Interviewer: The target is 50S ribosomal protein L18e from a Candidatus Bathyarchaeota archaeon, possibly just one domain of it: MSRSPELRSRAARKVLLAVEESAKHSRFWKSVEEILSKSRSRRAEVNIGKIARLTKPGDKIVVPGKVLGGGSIKHAVTVAALSFSSTALNKLRAAGCNVMQIDEFAKVEPKGSGVKIIV

The starting binder is a nanobody: QVQLQESGGGLVQAGGSLRLSCAASERSFSIEVMGWFRQGPGKEREFAAAILLGYGITYYADSVKGRFTISRDNDKNTVYLQMNSLKPDDTAVYYCAATEALGQADEIRPSDFDYWGQGTQVTVSS

A model of the two together, with the target as the first chain:
Amino acid sequence: MSRSPELRSRAARKVLLAVEESAKHSRFWKSVEEILSKSRSRRAEVNIGKIARLTKPGDKIVVPGKVLGGGSIKHAVTVAALSFSSTALNKLRAAGCNVMQIDEFAKVEPKGSGVKIIV
Amino acid sequence: QVQLQESGGGLVQAGGSLRLSCAASERSFSIEVMGWFRQGPGKEREFAAAILLGYGITYYADSVKGRFTISRDNDKNTVYLQMNSLKPDDTAVYYCAATEALGQADEIRPSDFDYWGQGTQVTVSS
């Protein structure tokens, strides 16, 4: 069941507001803010297979959009996104990944040092 | 396999301008970031500018900010580096580079990029 446009807009605005605050003190979060702002009509959709190809164990990443369940991952990473498909959540958790919302991750990594952006 | 072709290098007087171009092959849809690195005499290769192709968001090293502008064509197969107010310290081999993910946005490094051009010489005379 797809979320209503209004509900998706409010959830995205909450994340955008949190990112905007972090962007005042972080070039990384400013970059995430810009991507989220420019991608409102066409959010990034990233399969876990792409995440697996582009990361090493222990990496931290932000997907400024939705993580989809295509492909596989065998190593643990920290992944923050706007949303995750149920298949993606299952596969990420099975690999030992730490899975978060972007606004939650901004609290834990306020500067974003060492964090990759995957789109 | 992605192939990168640079052009536009040359000799220019201090205060002058040059425009570099880099064309990427159409064979890789996975490329998300293109940019420019430079290597001056006796120096390490350093970041100059990058662009996130899908969104047009740009990144600059502090040393070139305000003087250099990176852009892309409408087809996102070619990026340009407009270099204004050139200084002798800008003398370097300029390398086009491409990769599938933006690394650390606050510290863009050569190790973050997978594909490299052959380089084009830029020489700025006083």
């Amino acid at each position: 069941m797809s979320r209503s446009p209004e509900l998706r807009s409010r959830a995205a605005r909450k994340v955008l507001l949190a990112v905007e605050e972090s962007a005042k003190h972080s070039r990384f979060w400013k970059s995430v803010e810009e991507i989220l702002s420019k991608s409102r009509s066409r959010r990034a959709e990233v399969n876990i297979g792409k995440i697996a190809r582009l990361t090493k164990p222990g990496d931290k990443i932000v997907v400024p959009g939705k993580v989809l369940g295509g492909g596989s991952i065998k190593h643990a990473v920290t992944v923050a996104a706007l949303s995750f498909s149920s298949t993606a959540l299952n596969k990420l958790r099975a690999a030992g990944c730490n899975v978060m919302q972007i606004d939650e991750f901004a609290k834990v990594e306020p500067k974003g040092s060492g964090v990759k952006i995957i789109v | 396999q992605v192939q990168l072709q640079e052009s536009g290098g040359g000799l220019v007087q201090a205060g002058g301008s040059l425009r570099l171009s880099c064309a990427a092959s159409e064979r890789s849809f996975s490329i998300e970031v293109m940019g420019w690195f430079r290597q001056g005499p006796g120096k390490e290769r350093e970041f100059a500018a990058a662009i996130l192709l899908g969104y047009g968001i740009t990144y600059y090293a502090d040393s070139v900010k305000g003087r250099f502008t990176i852009s892309r064509d409408n087809d996102k197969n070619t990026v340009y580096l407009q270099m204004n107010s050139l200084k002798p310290d800008d003398t370097a081999v300029y390398y086009c580079a491409a990769t599938e993910a933006l690394g650390q946005a606050d510290e863009i490094r050569p190790s973050d990029f997978d594909y490299w051009g052959q380089g084009t010489q830029v020489t700025v005379s006083s």

Where do they meet?

Designer: The site includes the target's helical stretch from Arg27 to Ser39, its Lys50, Arg53 and Leu54, and loops at Arg42 to Ala44 and Gly112 to Val119. Numbering is sequential along each chain, with no antibody scheme. All structures and binding effects here are computed and would need confirming by experiment.

Interviewer: In the binder's CDR2, Tyr59 lies against the target's Ser31 and hydrogen-bonds to it. Would changing tyrosine 59 to arginine strengthen the grip?

Designer: No, the predicted grip weakens. Arginine keeps the hydrogen bond but loses the packing, which suggests the flat ring contributes something a flexible chain cannot.

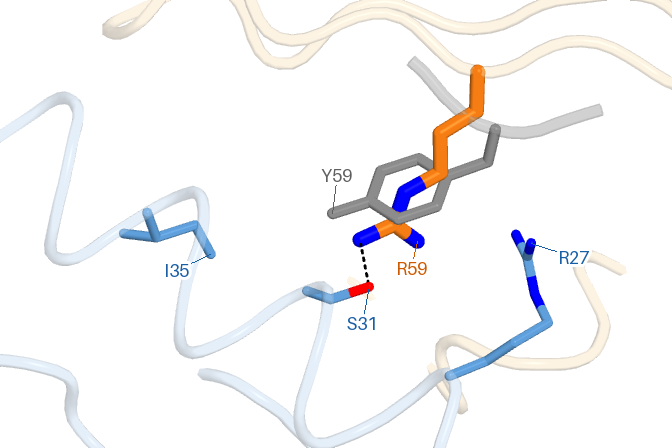
Tyrosine 59 to arginine near the target's Arg27, Ser31 and Ile35, with the old side chain gray, the new one orange and target residues blue. Throughout, dashed lines are the polar contacts of just the one model drawn; the text goes by what most predictions agree on, which may be fewer bonds.

Interviewer: The binder's Ile57 rests on the target's Glu34 and Ile35, while Leu102, in CDR3, touches the target's Ile117 and pairs with its backbone. Isoleucine 57 to valine with leucine 102 to tyrosine: good idea or bad?

Designer: Bad, as modelled; binding drops. The old contacts survive, Tyr102 adds a hydrogen bond to the target's Ser31, and CDR2 gains others to its Lys38 and Arg42. The contacts don't explain the decline.

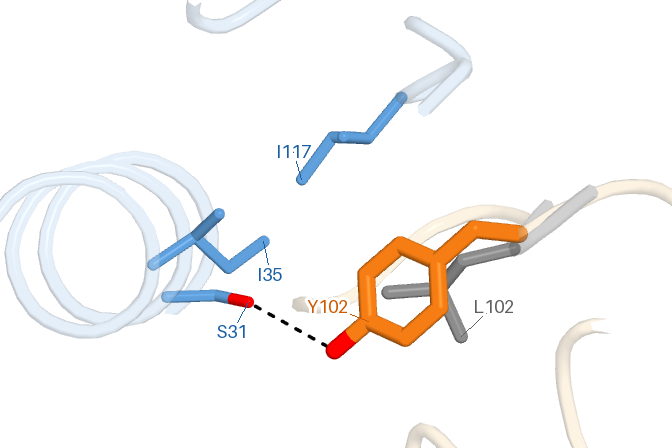
Leucine 102 to tyrosine, with the target's Ser31, Ile35 and Ile117.

Interviewer: The binder's Leu52 also leans on the target's Ile35, alongside Ile57. Should a mutant with leucine 52 to phenylalanine and isoleucine 57 to threonine bind worse than the best design so far, still the starting one?

Designer: Yes, it is predicted to be far worse, with no reliable placement on the target. Added bulk at 52 or a polar group at 57 could upset the hydrophobic cover over Ile35.

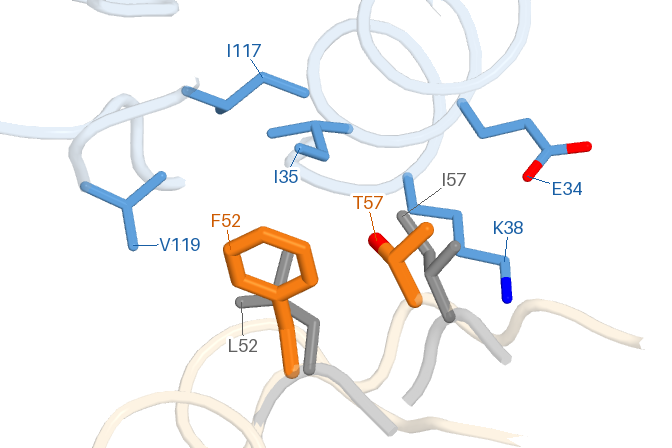
Leucine 52 to phenylalanine and isoleucine 57 to threonine, with the target's Glu34, Ile35, Lys38, Ile117 and Val119.

Interviewer: Will the target be held less tightly after isoleucine 57 to tryptophan and aspartate 106 to tyrosine? Ile57 sits against the target's helix, while Asp106, in CDR3, only grazes its Arg27 and Ser113.

Designer: Yes, far less tightly in the prediction, and the binding arrangement becomes uncertain. Tryptophan may crowd the helix, and losing an acid may hurt beside so basic a target, but the effects can't be separated.

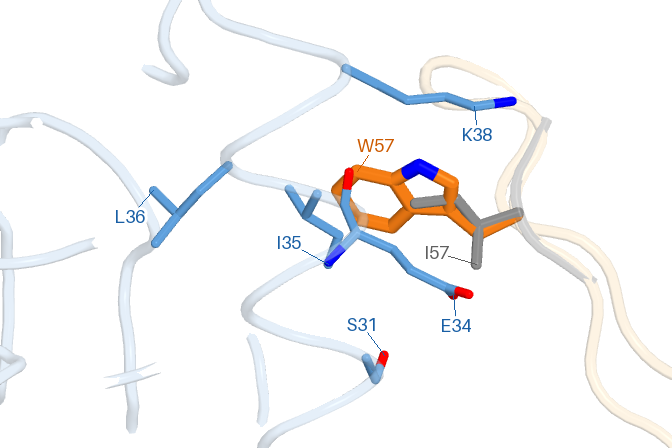
Isoleucine 57 to tryptophan, overlaid on the earlier design's pose, with the target's Ser31, Glu34, Ile35, Leu36 and Lys38.

Interviewer: The binder's Tyr55 spans the target's Ile35, Ser39 and Val119, and Tyr59 covers its Ser31. What are tyrosine 55 to arginine and tyrosine 59 to threonine likely to do?

Designer: Likely diminish binding greatly. No convincing complex emerges. Two packing rings go at once, and the new positive charge may be unwelcome near the target's Lys38.

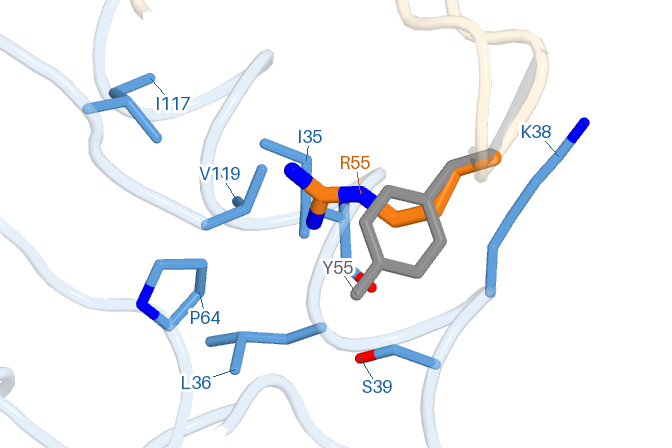
Tyrosine 55 to arginine, overlaid on the earlier design's pose, with target residues including Ile35, Lys38, Ser39 and Val119.

Interviewer: In CDR3, Ala105 nestles against the target's Phe28. Would alanine 105 to asparagine strengthen the hold?

Designer: No, it is predicted to weaken it. Asparagine loses Phe28 and only brushes the target's Ser113 and Gly114. A small nonpolar contact seems to be given up for little return.

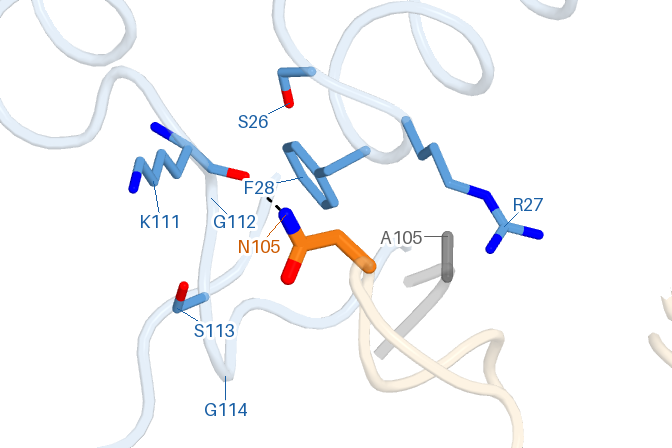
Alanine 105 to asparagine, with target residues including Arg27, Phe28, Ser113 and Gly114.

Interviewer: Nearby, the binder's Gly103 skims the target's Val115, Lys116 and Ile117, and Gln104 touches its Gly114, hydrogen-bonding to the backbone. Glycine 103 to valine plus glutamine 104 to isoleucine: good idea or bad?

Designer: Good; predicted affinity rises, making this the best design so far. Val103 settles against the target's Gly114 and Lys116, Ile104 meets its Arg27 and Phe28, and the binder's Asp106 gains a backbone hydrogen bond to Arg27. The added nonpolar surface probably outweighs the glutamine's lost bond, though credit belongs to the pair.

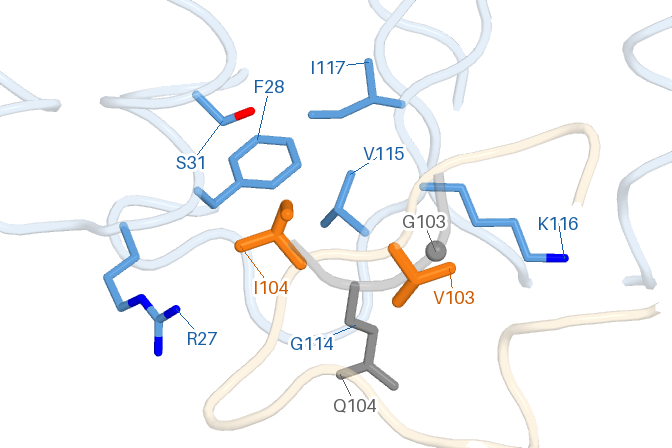
Glycine 103 to valine and glutamine 104 to isoleucine, with target residues including Arg27, Phe28, Gly114 and Lys116.

Interviewer: In CDR2, Gly54 has no consistent contact, and Gly56 just reaches the target's Lys38. Should adding glycine 54 to serine and glycine 56 to aspartate make binding worse?

Designer: No, it should bind better, so both are carried forward. Ser54 only grazes the target's Val119 and Asp56 finds no lasting partner, but Tyr55 between them gains a hydrogen bond to the backbone of the target's Arg42. Replacing flexible glycines may steady the loop, and an acid may suit the basic surroundings.

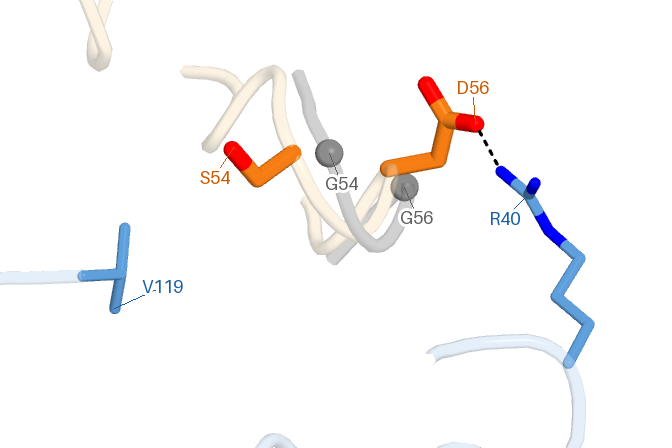
Glycine 54 to serine and glycine 56 to aspartate, with the target's Arg40 and Val119.

Interviewer: Ser30, in CDR1, makes only a glancing contact with the target's Arg53. Will binding be less tight after serine 30 to arginine?

Designer: No, tighter by the prediction, and this becomes the best design so far. Arg30 lies against Arg53 despite their like charges. Arginines can stack, and the binder's Glu100, which forms a salt bridge with Arg53, may soften the repulsion.

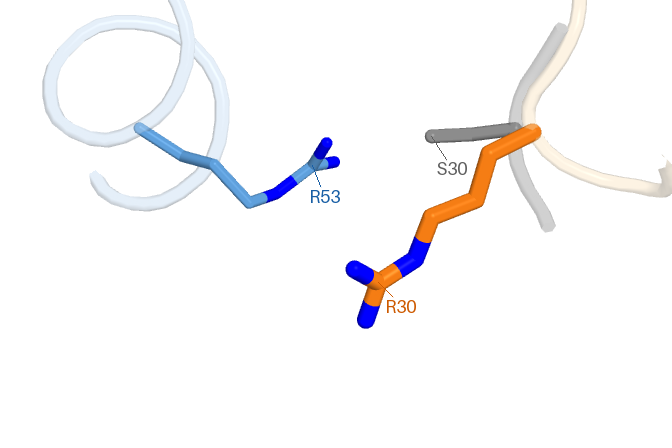
Serine 30 to arginine, with the target's Arg53.

Interviewer: The binder's Ile104 now covers the target's Arg27 and Phe28, and Asp106 bonds to Arg27 through its own backbone. What should I expect from isoleucine 104 to tyrosine with aspartate 106 to glycine?

Designer: Diminished binding, in the prediction. Tyr104 keeps both contacts and adds the target's Ser31, while Gly106 keeps the backbone bond. The contacts offer no explanation, though glycine may loosen the loop and does remove a negative charge.

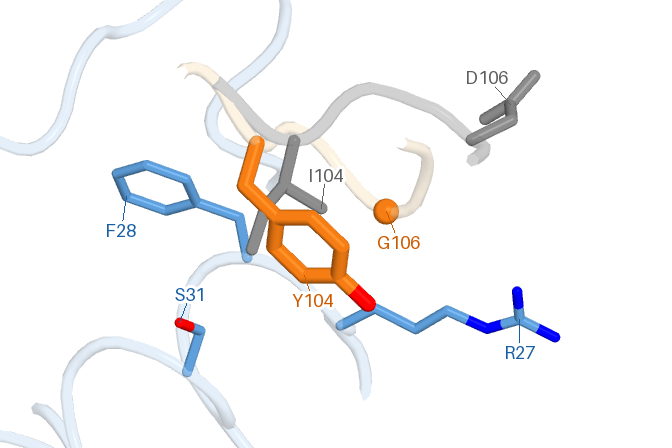
Isoleucine 104 to tyrosine and aspartate 106 to glycine, with the target's Arg27, Phe28 and Ser31.

Interviewer: The binder's Tyr59 still packs and hydrogen-bonds at the target's Ser31. Would tyrosine 59 to glutamine improve the grip?

Designer: No, the computed grip is far weaker. Like arginine, glutamine keeps the bond without the packing. The binder's Ser54 and Tyr55 also lose their hold on the target's Arg42, so the ring may help seat all of CDR2.

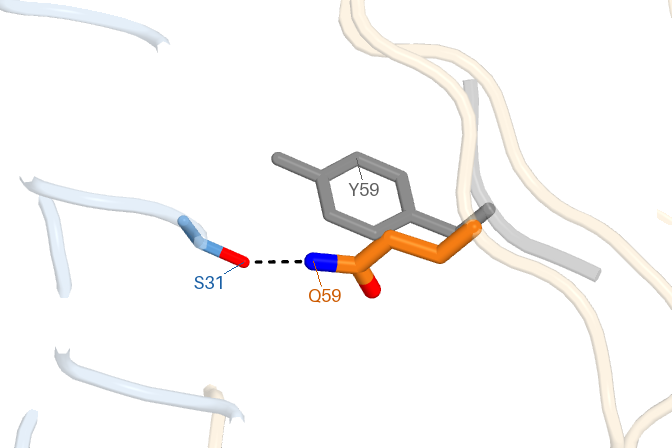
Tyrosine 59 to glutamine, with the target's Ser31.

Interviewer: The binder's Tyr55 now touches the target's Ile35, Ser39, Arg42 and Val119, and bonds to the backbone of Arg42 and Ala44. Ala105 now just brushes the target's Ser113 and Gly114. Is tyrosine 55 to lysine with alanine 105 to proline a good idea?

Designer: A bad one; predicted binding drops sharply, and no trustworthy pose remains. Lysine can hardly replace that ring and its hydroxyl, especially near Arg42, but proline could also distort CDR3.

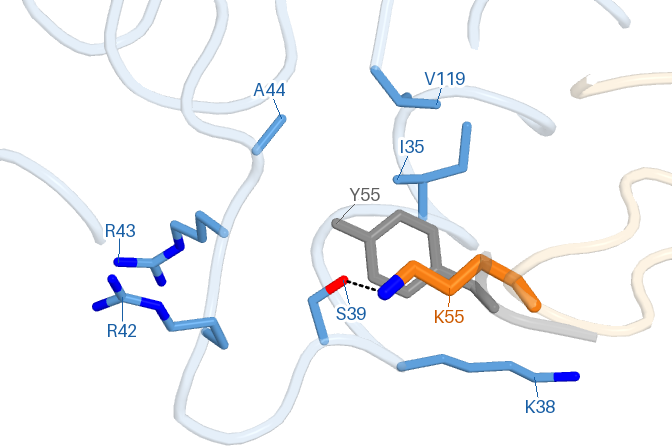
Tyrosine 55 to lysine, with target residues including Ile35, Ser39, Arg42, Ala44 and Val119.

Interviewer: Glu32, in CDR1, forms a salt bridge with the target's Lys50 and touches its Val119, while the binder's Leu52 meets its Ile35. Should glutamate 32 to aspartate with leucine 52 to valine bind worse than the best design so far?

Designer: Yes, far worse, as computed. Asp32 loses the salt bridge and scarcely reaches Val119, and Val52 loses Ile35. Contacts with the target's Arg42, Gly114 and Ile117 are lost too. Each substitution keeps the chemistry but removes a carbon, so reach probably matters at one or both positions.

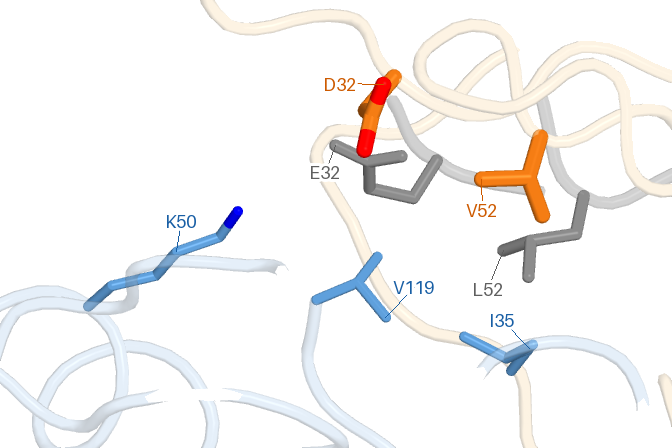
Glutamate 32 to aspartate and leucine 52 to valine, with the target's Ile35, Lys50 and Val119.

Interviewer: The binder's Ile57 now contacts the target's Glu34, Ile35 and Lys38. Will the target be bound less tightly after isoleucine 57 to valine alone?

Designer: No, about equally tightly in the prediction, so isoleucine stays. Valine keeps Glu34 and Ile35, while the binder's Tyr55 and the backbone of Asp56 pick up Lys38. This hints that tyrosine 102 caused the earlier pair's decline, although the rest of the binder has since changed.

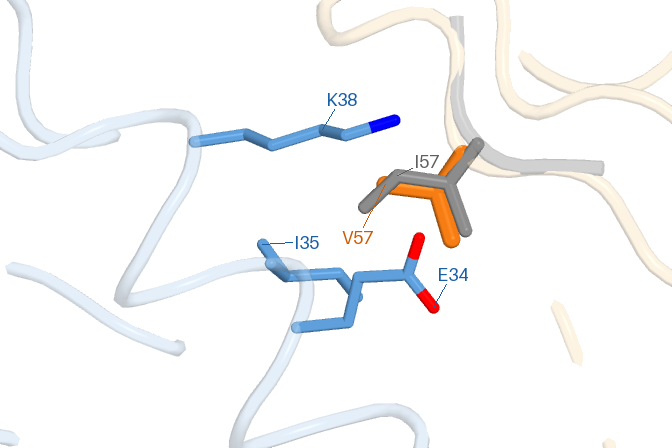
Isoleucine 57 to valine, with the target's Glu34, Ile35 and Lys38.

Interviewer: With the binder's Tyr59 on the target's Ser31 and Asp106 bonded to its Arg27, what are tyrosine 59 to proline and aspartate 106 to threonine likely to do?

Designer: Likely diminish binding severely. Pro59 makes no dependable contact, and Thr106 only grazes Arg27. The binder's Tyr55 gains the target's Lys38, but both it and Ser54 let go of Arg42. That echoes glutamine 59, though either substitution could contribute.

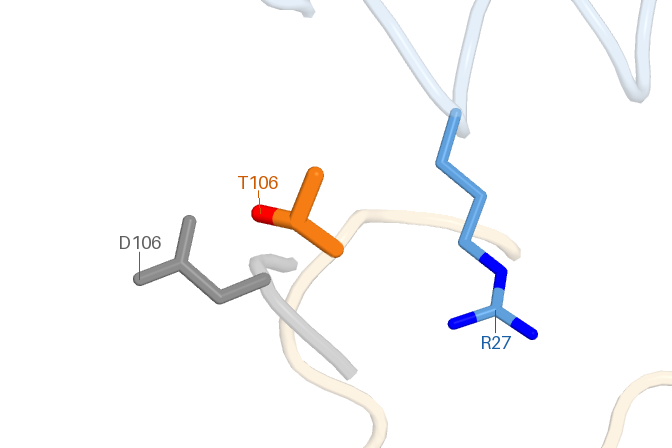
Aspartate 106 to threonine, with the target's Arg27.

Interviewer: Which design is best overall?

Designer: The one carrying Arg30, Ser54, Asp56, Val103 and Ile104. It is predicted to bind far better than the start, with a confidently modelled interface that includes a salt bridge from framework Asp62 to the target's Arg27.

Its sequence is: QVQLQESGGGLVQAGGSLRLSCAASERSFRIEVMGWFRQGPGKEREFAAAILLSYDITYYADSVKGRFTISRDNDKNTVYLQMNSLKPDDTAVYYCAATEALVIADEIRPSDFDYWGQGTQVTVSS

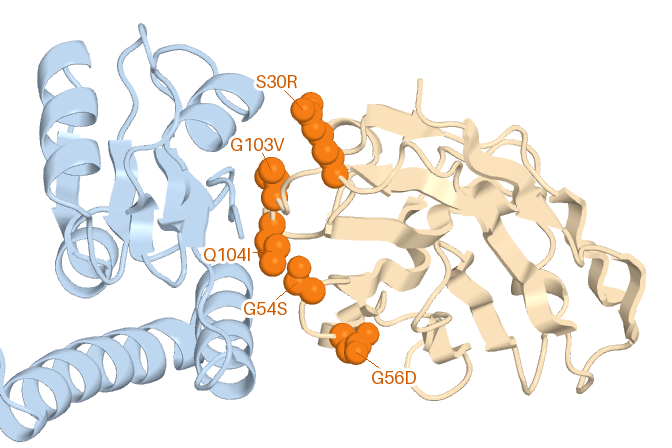
The final complex, with the target pale blue, the binder pale orange and side chains that differ from the start as orange spheres.

Interviewer: What does this target want from a binder?

Designer: The predictions favor hydrophobic cover over the target's Ile35, supplied by the binder's Leu52, Tyr55 and isoleucine or valine at 57, with Tyr59 against the target's Ser31. In CDR3, they favor Leu102 along the target's Ile117 and branched nonpolar residues at 103 and 104, facing its Lys116 and Phe28. Glutamates at binder positions 32 and 100 meet the target's Lys50 and Arg53, with Arg30 packing alongside Arg53. Serine and aspartate together are preferred to the glycines flanking Tyr55.

They disfavor losing the ring at 59 or putting asparagine at 105. On the less certain evidence of paired substitutions, they also disfavor positive charge at 55, shorter side chains at 32 and 52, bulky aromatics at 52, 57, 102 or 104, and replacing Asp106.